The target is acetoacetate decarboxylase from Actinomycetes.

Target sequence: MGVMYPPAPWYLRGQLYLSVFLVPVRDLPALPPGLRAPAVGGRVPVGAAWVDYQPGGTLHYRELLAAVLVRRGLGVHASITHIWVDSPASRAGGRALWAIPKELSTLHIAPPRAVADGIAGATIGVGRKLPGRLPAPLSIAQAGVTTPVRGTAALRAARITWRIPPDGPLGWLAGRRPVASVTLADFRLRFG

Starting minibinder: MTREEKKNIVHDLTIEYLRENPGIPVQELLDKVEAAVEARGGDLSEDELIDFYFDTIDELREND

The predicted pose of the binder on its target:
């Protein structure tokens, strides 16, 4: 009766539209035990991203996430604090395999428009694609679990204007302007 | 076997296996492709397998 999900590793492809914010430490959501957000001038980098996992990978679905740059000992990681997906298999697998706190939502991602019902909207302006592909190594730190993510992507310029209800689950980002936005275009990722 | 030869084999096998079973789980497809390249005496790294597979997927999606 449980929701079936593919075993690790997951090989995923798609488009990722990222904004980076600098958020005062006092405004951050709770982090898992053992993780510390390294502040510079009292502020911490936070990534918020719309992700379109396209067909041809292990799964395909849409995603909205927020992640805080953190340390665990000498390691530097992203800790996902909020994440919504429109795939029950992705929710079940992400929670079971990697302790990623996925919730279900209705999502639409078709630039220039992106919407997660009741959570956030955005206007995504997509610009010039830079030649070549870059490695995008990342590790995701959750409570008791650290997950390596290996990948590559092309870089594409982006301008993302967010609309976030102050009383919603991403209200701690409401009214802030990103310091940078970028598309990780045609990304290829290995989770786990 | 050359890198280009491996790329062409992965491309052709990916298309063949997807035509035979359009719903094949990606890991199962990748395992079959890797085994077939090894059976032909090829040495295929994980990075090469994944890049060649996704190159094929990108090509197929562009032609839709």
């Amino acid at each position: 009766m449980g929701v079936m999900y593919p075993p690790a590793p997951w090989y995923l492809r798609g488009q990722l539209y990222l904004s980076v914010f600098l958020v005062p430490v006092r405004d951050l959501p709770a982090l898992p035990p053992g993780l510390r957000a390294p502040a510079v001038g009292g502020r911490v980098p936070v990534g918020a991203a719309w992700v379109d996992y396209q067909p041809g990978g292990t799964l395909h679905y849409r995603e909205l996430l927020a992640a805080v740059l953190v340390r665990r000992g000498l390691g530097v990681h992203a800790s996902i604090t909020h994440i919504w997906v429109d795939s029950p298999a992705s929710r079940a697998g992400g929670r079971a395999l990697w302790a990623i706190p996925k919730e279900l939502s209705t999502l639409h991602i078709a630039p220039p428009r992106a919407v997660a019902d009741g959570i956030a909207g955005a206007t995504i302006g997509v610009g010039r694609k830079l030649p070549g592909r870059l490695p995008a190594p990342l590790s995701i730190a959750q409570a008791g679990v650290t997950t390596p993510v290996r990948g590559t992507a092309a870089l594409r310029a982006a301008r993302i204007t967010w609309r976030i209800p102050p009383d919603g689950p991403l209200g701690w980002l409401a009214g802030r302007r990103p310091v940078a936005s970028v598309t990780l275009a045609d990304f290829r990722l290995r989770f786990g | 076997m050359t890198r280009e030869e491996k790329k062409n084999i992965v491309h052709d096998l990916t298309i063949e296996y997807l035509r035979e079973n359009p719903g094949i789980p990606v890991q199962e497809l990748l395992d079959k492709v890797e085994a077939a390249v090894e059976a032909r005496g090829g040495d295929l790294s994980e990075d090469e397998l994944i890049d060649f597979y996704f190159d094929t997927i990108d090509e197929l999606r562009e032609n839709d």

Nothing here was measured, and every structure and effect on binding is a model's prediction.

## Design 1: I9L

We began with the starting binder as the reference. I9L altered a first-helix residue that had no lasting contact with the target. The design scored level with the reference and was set aside. Leu9 made no lasting contact either, so this mild swap probably went unfelt at the interface.

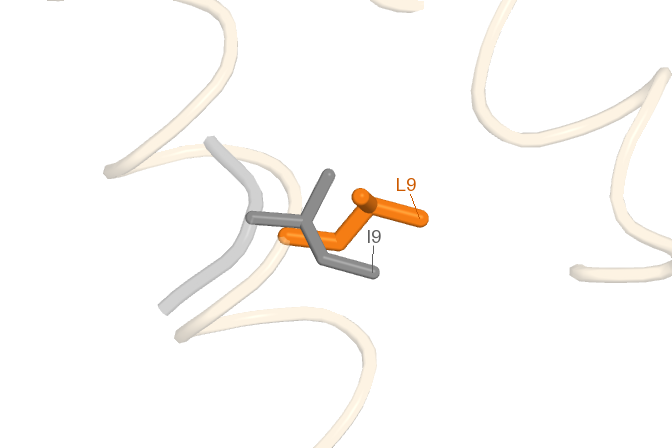
I9L, with no target residue near enough to draw; close-ups show the old side chain gray, the new one orange and target residues blue. Only one of the repeated predictions is pictured each time, with dashes for its possible hydrogen bonds; the text goes by what most predictions agree on, which may be fewer bonds.

## Design 2: E46Q and Y53D

Both substitutions fell in the binder's third helix. Glu46 had hydrogen-bonded to target Tyr11 and formed a salt bridge with Arg190, while Tyr53 had hydrogen-bonded to the backbone of target Gly56. This was a far poorer predicted binder. Gln46 still reached Arg190, but Asp53 lost touch with the target, and contacts shifted elsewhere. Aspartate may have been too short to replace tyrosine, though either substitution could have been responsible.

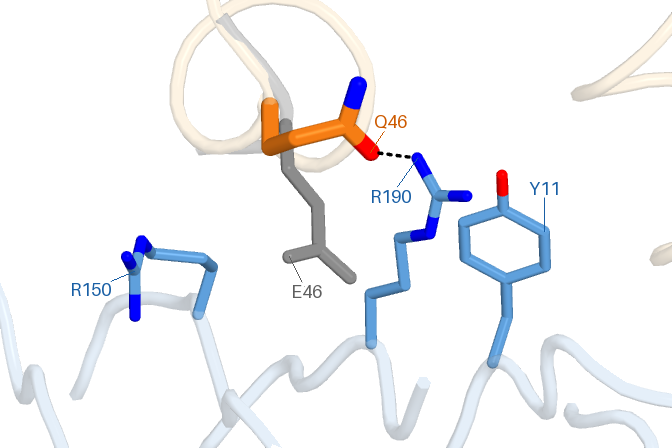
E46Q beside target Tyr11, Arg150 and Arg190, with the old binder laid onto the new pose.

## Design 3: V26L and E46Y

Val26, in the binder's second helix, had rested against the target loop at Gly57 and Thr58, and Glu46 had held target Tyr11 and Arg190. The pair scored far below the reference. Leu26 kept the loop contacts, whereas Tyr46 touched only Tyr11. Extra bulk at either position may have fitted badly.

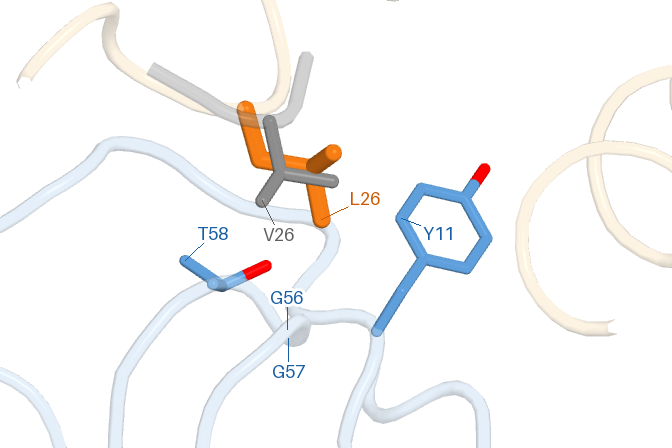
V26L near target Tyr11, Gly56, Gly57 and Thr58.

## Design 4: E46Y and I50F

Here two aromatic rings entered the third helix, replacing Glu46, the partner of target Tyr11 and Arg190, and Ile50, which had leaned on Tyr11. The result was a poorer predicted binder. Tyr46 met Arg190, and Phe50 spread across Tyr11, Arg188 and Leu189. A wider footprint did not help, perhaps because the rings crowded the target's strands.

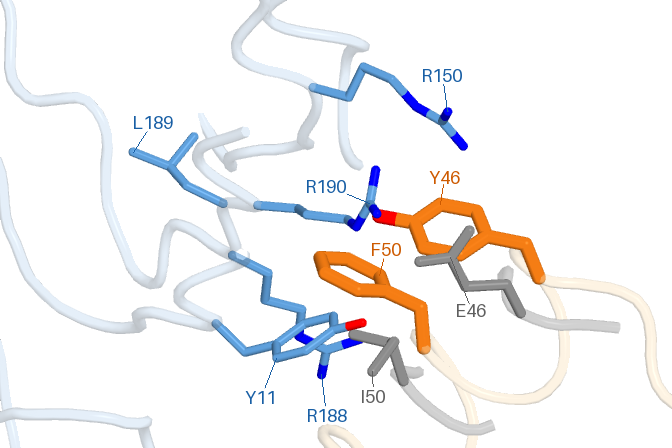
E46Y and I50F with target Tyr11, Arg150, Arg188, Leu189 and Arg190.

## Design 5: F54Y and D58A

Binder Phe54 had nestled among target Tyr11, Arg13, Gly57 and Arg188, and Asp58 had formed salt bridges to both arginines. This design fell far below the reference, and the model could not place it reliably. A hydroxyl might have been costly to bury at 54, and alanine could not pair with arginine, but the two effects were not separated.

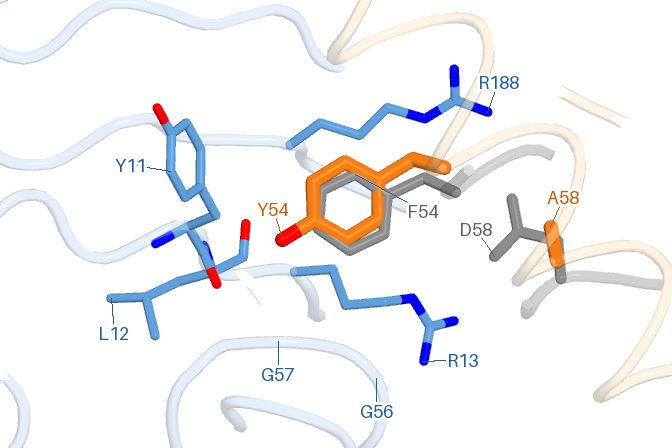
F54Y and D58A with target Tyr11, Leu12, Arg13, Gly56, Gly57 and Arg188.

## Design 6: V26A and L30Q

Now consider the second helix, where Val26 had touched target Gly57 and Thr58, and Leu30 had touched Tyr11. Replacing both gave a much poorer predicted binder, whose position on the target was uncertain. Shrinking one side chain and making the other polar plausibly eroded a shared hydrophobic patch.

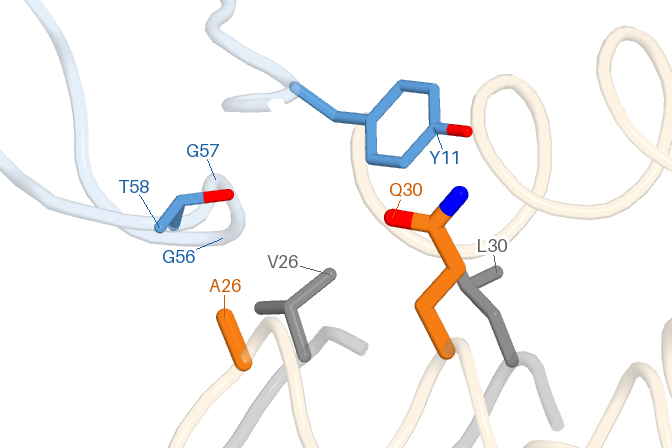
V26A and L30Q laid onto the earlier pose, near target Tyr11, Gly56, Gly57 and Thr58.

## Design 7: I50V and F54M

Binder Ile50 and Phe54 had both lain against target Tyr11, with Phe54 also reaching Arg13, Gly57 and Arg188. The design scored about the same as the reference, which stayed in place. Val50 retained Tyr11, and Met54 retained all its predecessor's partners except Gly57. Hydrophobic character apparently mattered more here than an aromatic ring.

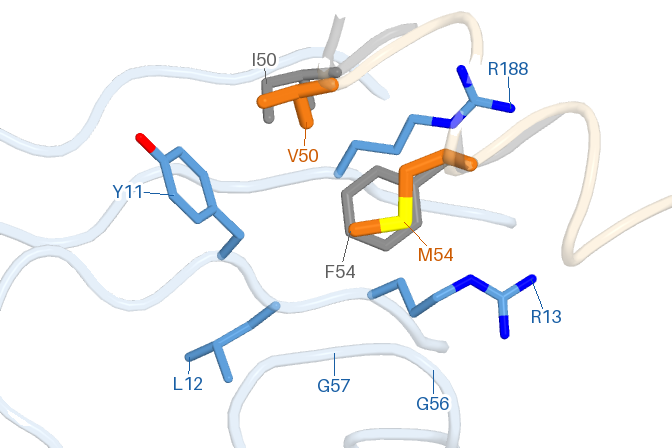
I50V and F54M with target Tyr11, Leu12, Arg13, Gly56, Gly57 and Arg188.

## Design 8: E46I and Y53Q

These substitutions replaced binder Glu46, which had engaged target Tyr11 and Arg190, and Tyr53, which had bonded to Gly56. The design scored well below the reference, a large drop, and no dependable binding arrangement emerged. As in design 2, both positions changed together, so the loss of Tyr53's ring and long reach was only one suspect.

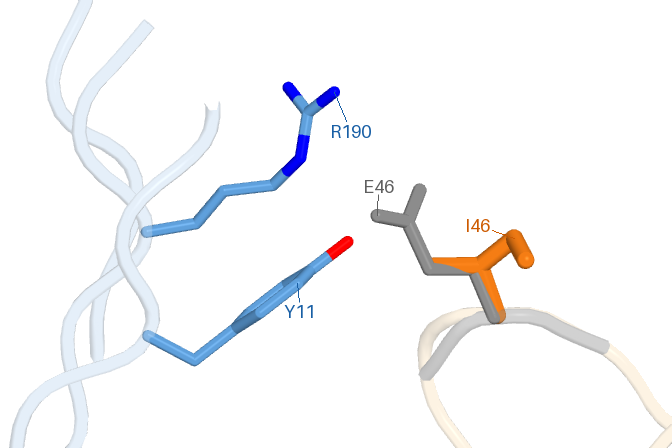
E46I laid onto the earlier pose, beside target Tyr11 and Arg190.

## Design 9: E46V and R61E

Binder Glu46 had been paired with target Arg190 and Tyr11. Farther along the third helix, Arg61 had touched target Pro55 and sat near the similarly charged Arg13. This was a better predicted binder, and it became the reference.

Val46 lay against target Arg150 and Arg190, Glu61 formed a salt bridge with Arg13, and binder Val26 and Leu49 gained contact with Tyr11. Turning repulsion into attraction was an appealing explanation, although neither substitution was tried alone. Notice that the salt bridge at 46 proved dispensable, so its loss alone probably did not explain the earlier declines.

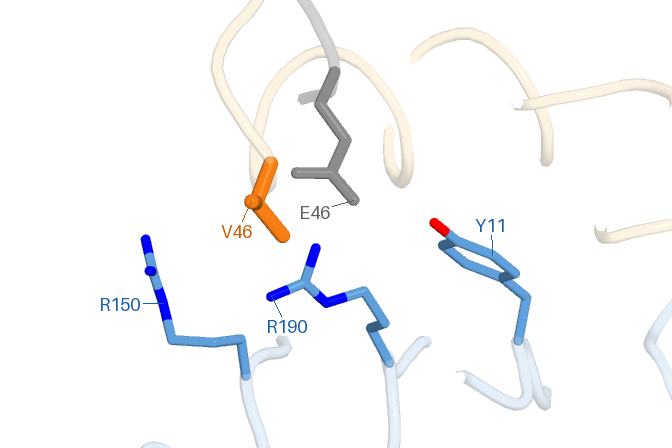
E46V with target Tyr11, Arg150 and Arg190.

## Design 10: I9L and D43P

Neither binder Ile9 nor the loop residue Asp43 had made persistent contact with the target. The design scored below the new reference. Both replacements also stayed clear, while binder Leu49 lost target Tyr11. Since I9L had been neutral earlier, proline may have disturbed the loop leading into the third helix, though the contacts offered little explanation.

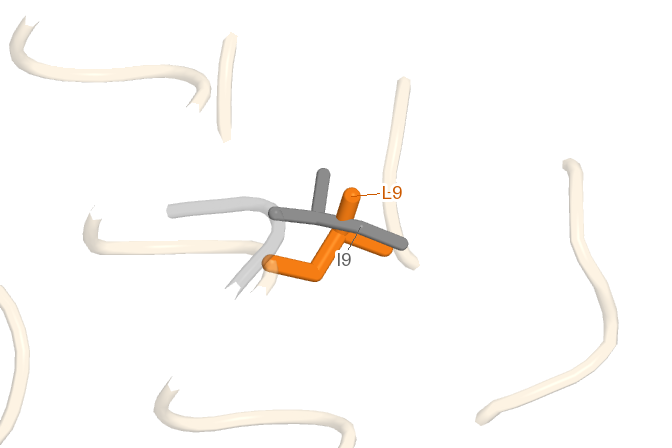
I9L, with no target residue close enough to be drawn.

## Design 11: Q27K

Gln27, in the binder's second helix, had only grazed target Pro7, Pro9 and Tyr11. With lysine there, the design scored above the reference and took its place. Lys27 settled against target Ala8 and Pro9. No salt bridge appeared, so the gain probably came from lysine's long hydrocarbon stem lying along this nonpolar loop.

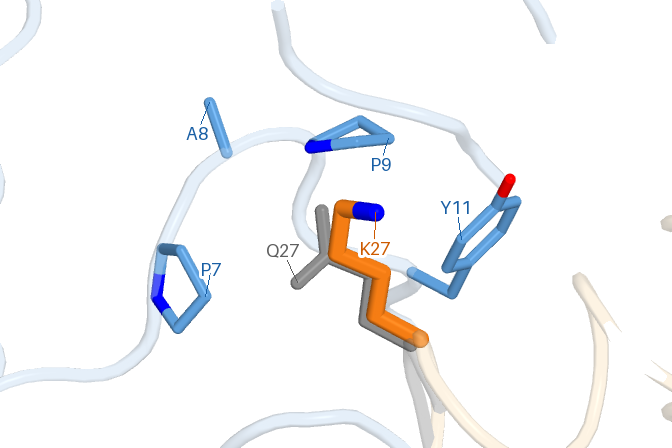
Q27K with target Pro7, Ala8, Pro9 and Tyr11.

## Design 12: D47S and D55S

In the binder's third helix, Asp47 had formed a salt bridge with target Arg150, and Asp55 with Arg188. The double serine version was a far poorer predicted binder. Ser47 had no stable partner, and Ser55 merely brushed Arg188. Short, neutral side chains presumably could not replace the attraction to this arginine-rich surface.

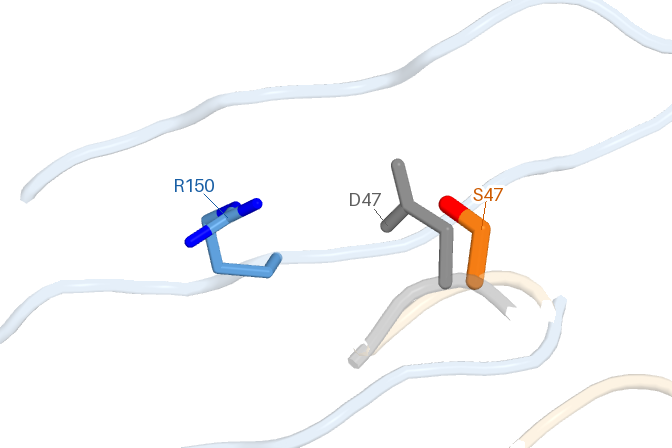
D47S beside target Arg150.

## Design 13: L49T and D58E

Binder Leu49 had been in marginal contact with target Tyr11, and Asp58 had bridged Arg13 and Arg188. This pair made a better predicted binder and was carried forward as the reference. Thr49 sat more firmly against Tyr11, while Glu58 paired only with Arg188, leaving Arg13 to binder Glu61. A closer fit at 49 or a longer acid at 58 could have accounted for the gain.

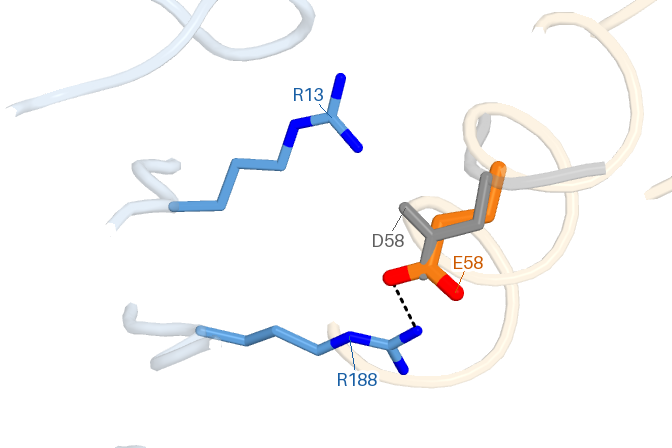
D58E with target Arg13 and Arg188.

## Design 14: F54D

Binder Phe54 had by now been touching target Tyr11, Leu12, Arg13, Gly57 and Arg188. Aspartate in its place scored far below the reference, and the complex could not be modelled with confidence. Despite the neighboring arginines, this site seemed to need hydrophobic bulk more than a complementary charge.

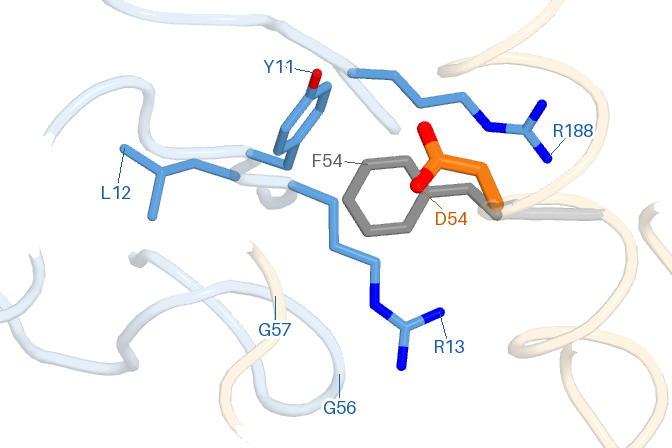
F54D laid onto the earlier pose, among target Tyr11, Leu12, Arg13, Gly56, Gly57 and Arg188.

## Design 15: V26Q and K27R

Binder Val26 had contacted target Tyr11, Gly57 and Thr58, and Lys27 had run along Pro7, Ala8 and Pro9. The outcome was a much poorer predicted binder. Gln26 hydrogen-bonded to the backbone of target Gly56, and Arg27 moved to Pro7 and Tyr11. Meanwhile binder Tyr53 lost its own bond to Gly56, Val46 left Arg190, and Ile50 left Tyr11. New polar contacts formed elsewhere, but apparently could not repay that disruption.

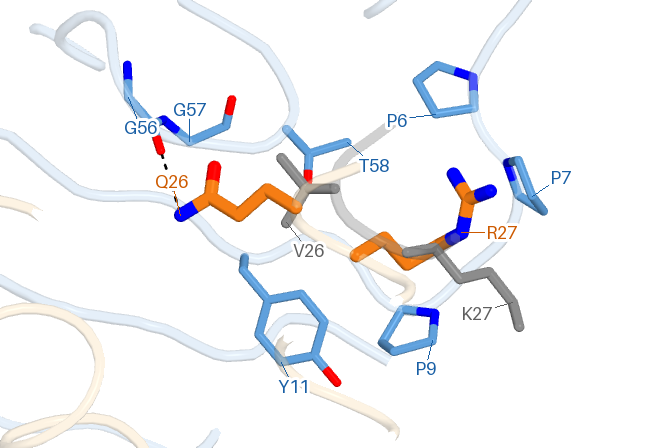
V26Q and K27R with target Pro6, Pro7, Pro9, Tyr11, Gly56, Gly57 and Thr58.

## Design 16: F54R

Arginine replaced binder Phe54, the ring between target Tyr11, Leu12, Arg13, Gly57 and Arg188. The design scored far below the reference, with no trustworthy placement on the target. A positive charge would likely have been repelled by the arginines, and, like aspartate, it would have been costly to bury.

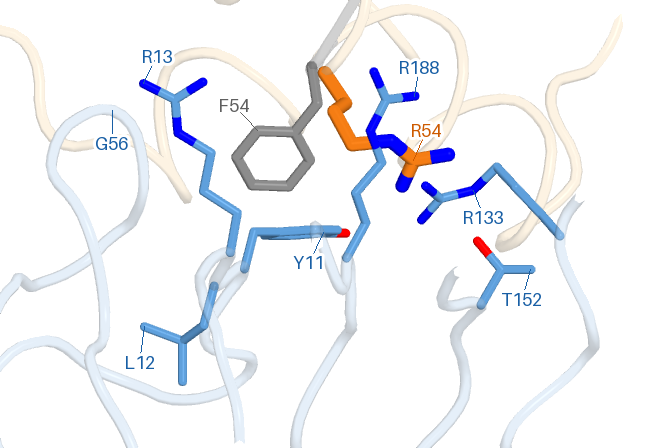
F54R laid onto the earlier pose, near target Tyr11, Leu12, Arg13, Gly56, Arg133, Thr152 and Arg188.

## What the target wanted

The best overall was design 13, carrying Q27K, E46V, L49T, D58E and R61E. It was a far better predicted binder than the start, with a confidently modelled interface.

Final sequence: MTREEKKNIVHDLTIEYLRENPGIPVKELLDKVEAAVEARGGDLSVDETIDFYFDTIEELEEND

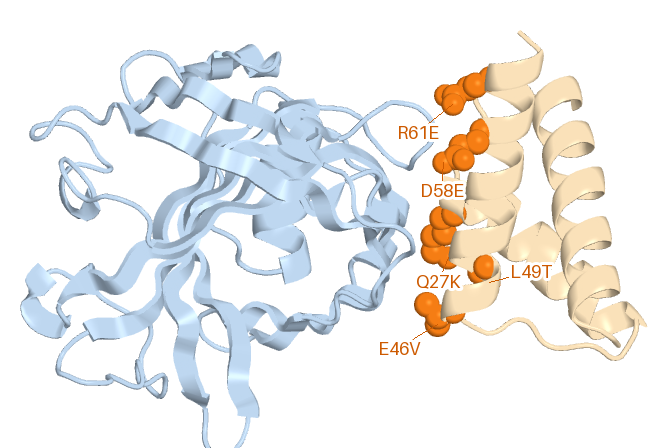
The final complex, with the target pale blue, the binder pale orange and side chains that differ from the start as orange spheres.

So what did the predictions favor? At the center, they favored a largely hydrophobic cluster around target Tyr11, built from binder Val26, Leu30, Thr49, Ile50 and Phe54. Methionine at 54 was tolerated alongside valine at 50, but either charge at 54 was heavily penalized.

Around that cluster, they favored acids facing the target's arginines: binder Asp47 toward Arg150, Asp51, Asp55 and Glu58 toward Arg188, and Glu61 toward Arg13. At the edges, binder Lys27 suited target Ala8 and Pro9, Tyr53 reached the Gly56 backbone, and a compact Val46 fitted against Arg150 and Arg190.

The clearest thing to avoid was charge at 54. Paired substitutions also argued, less conclusively, against stripping away the acids, replacing Val26 or Tyr53, putting tyrosine at 46, or placing proline at 43.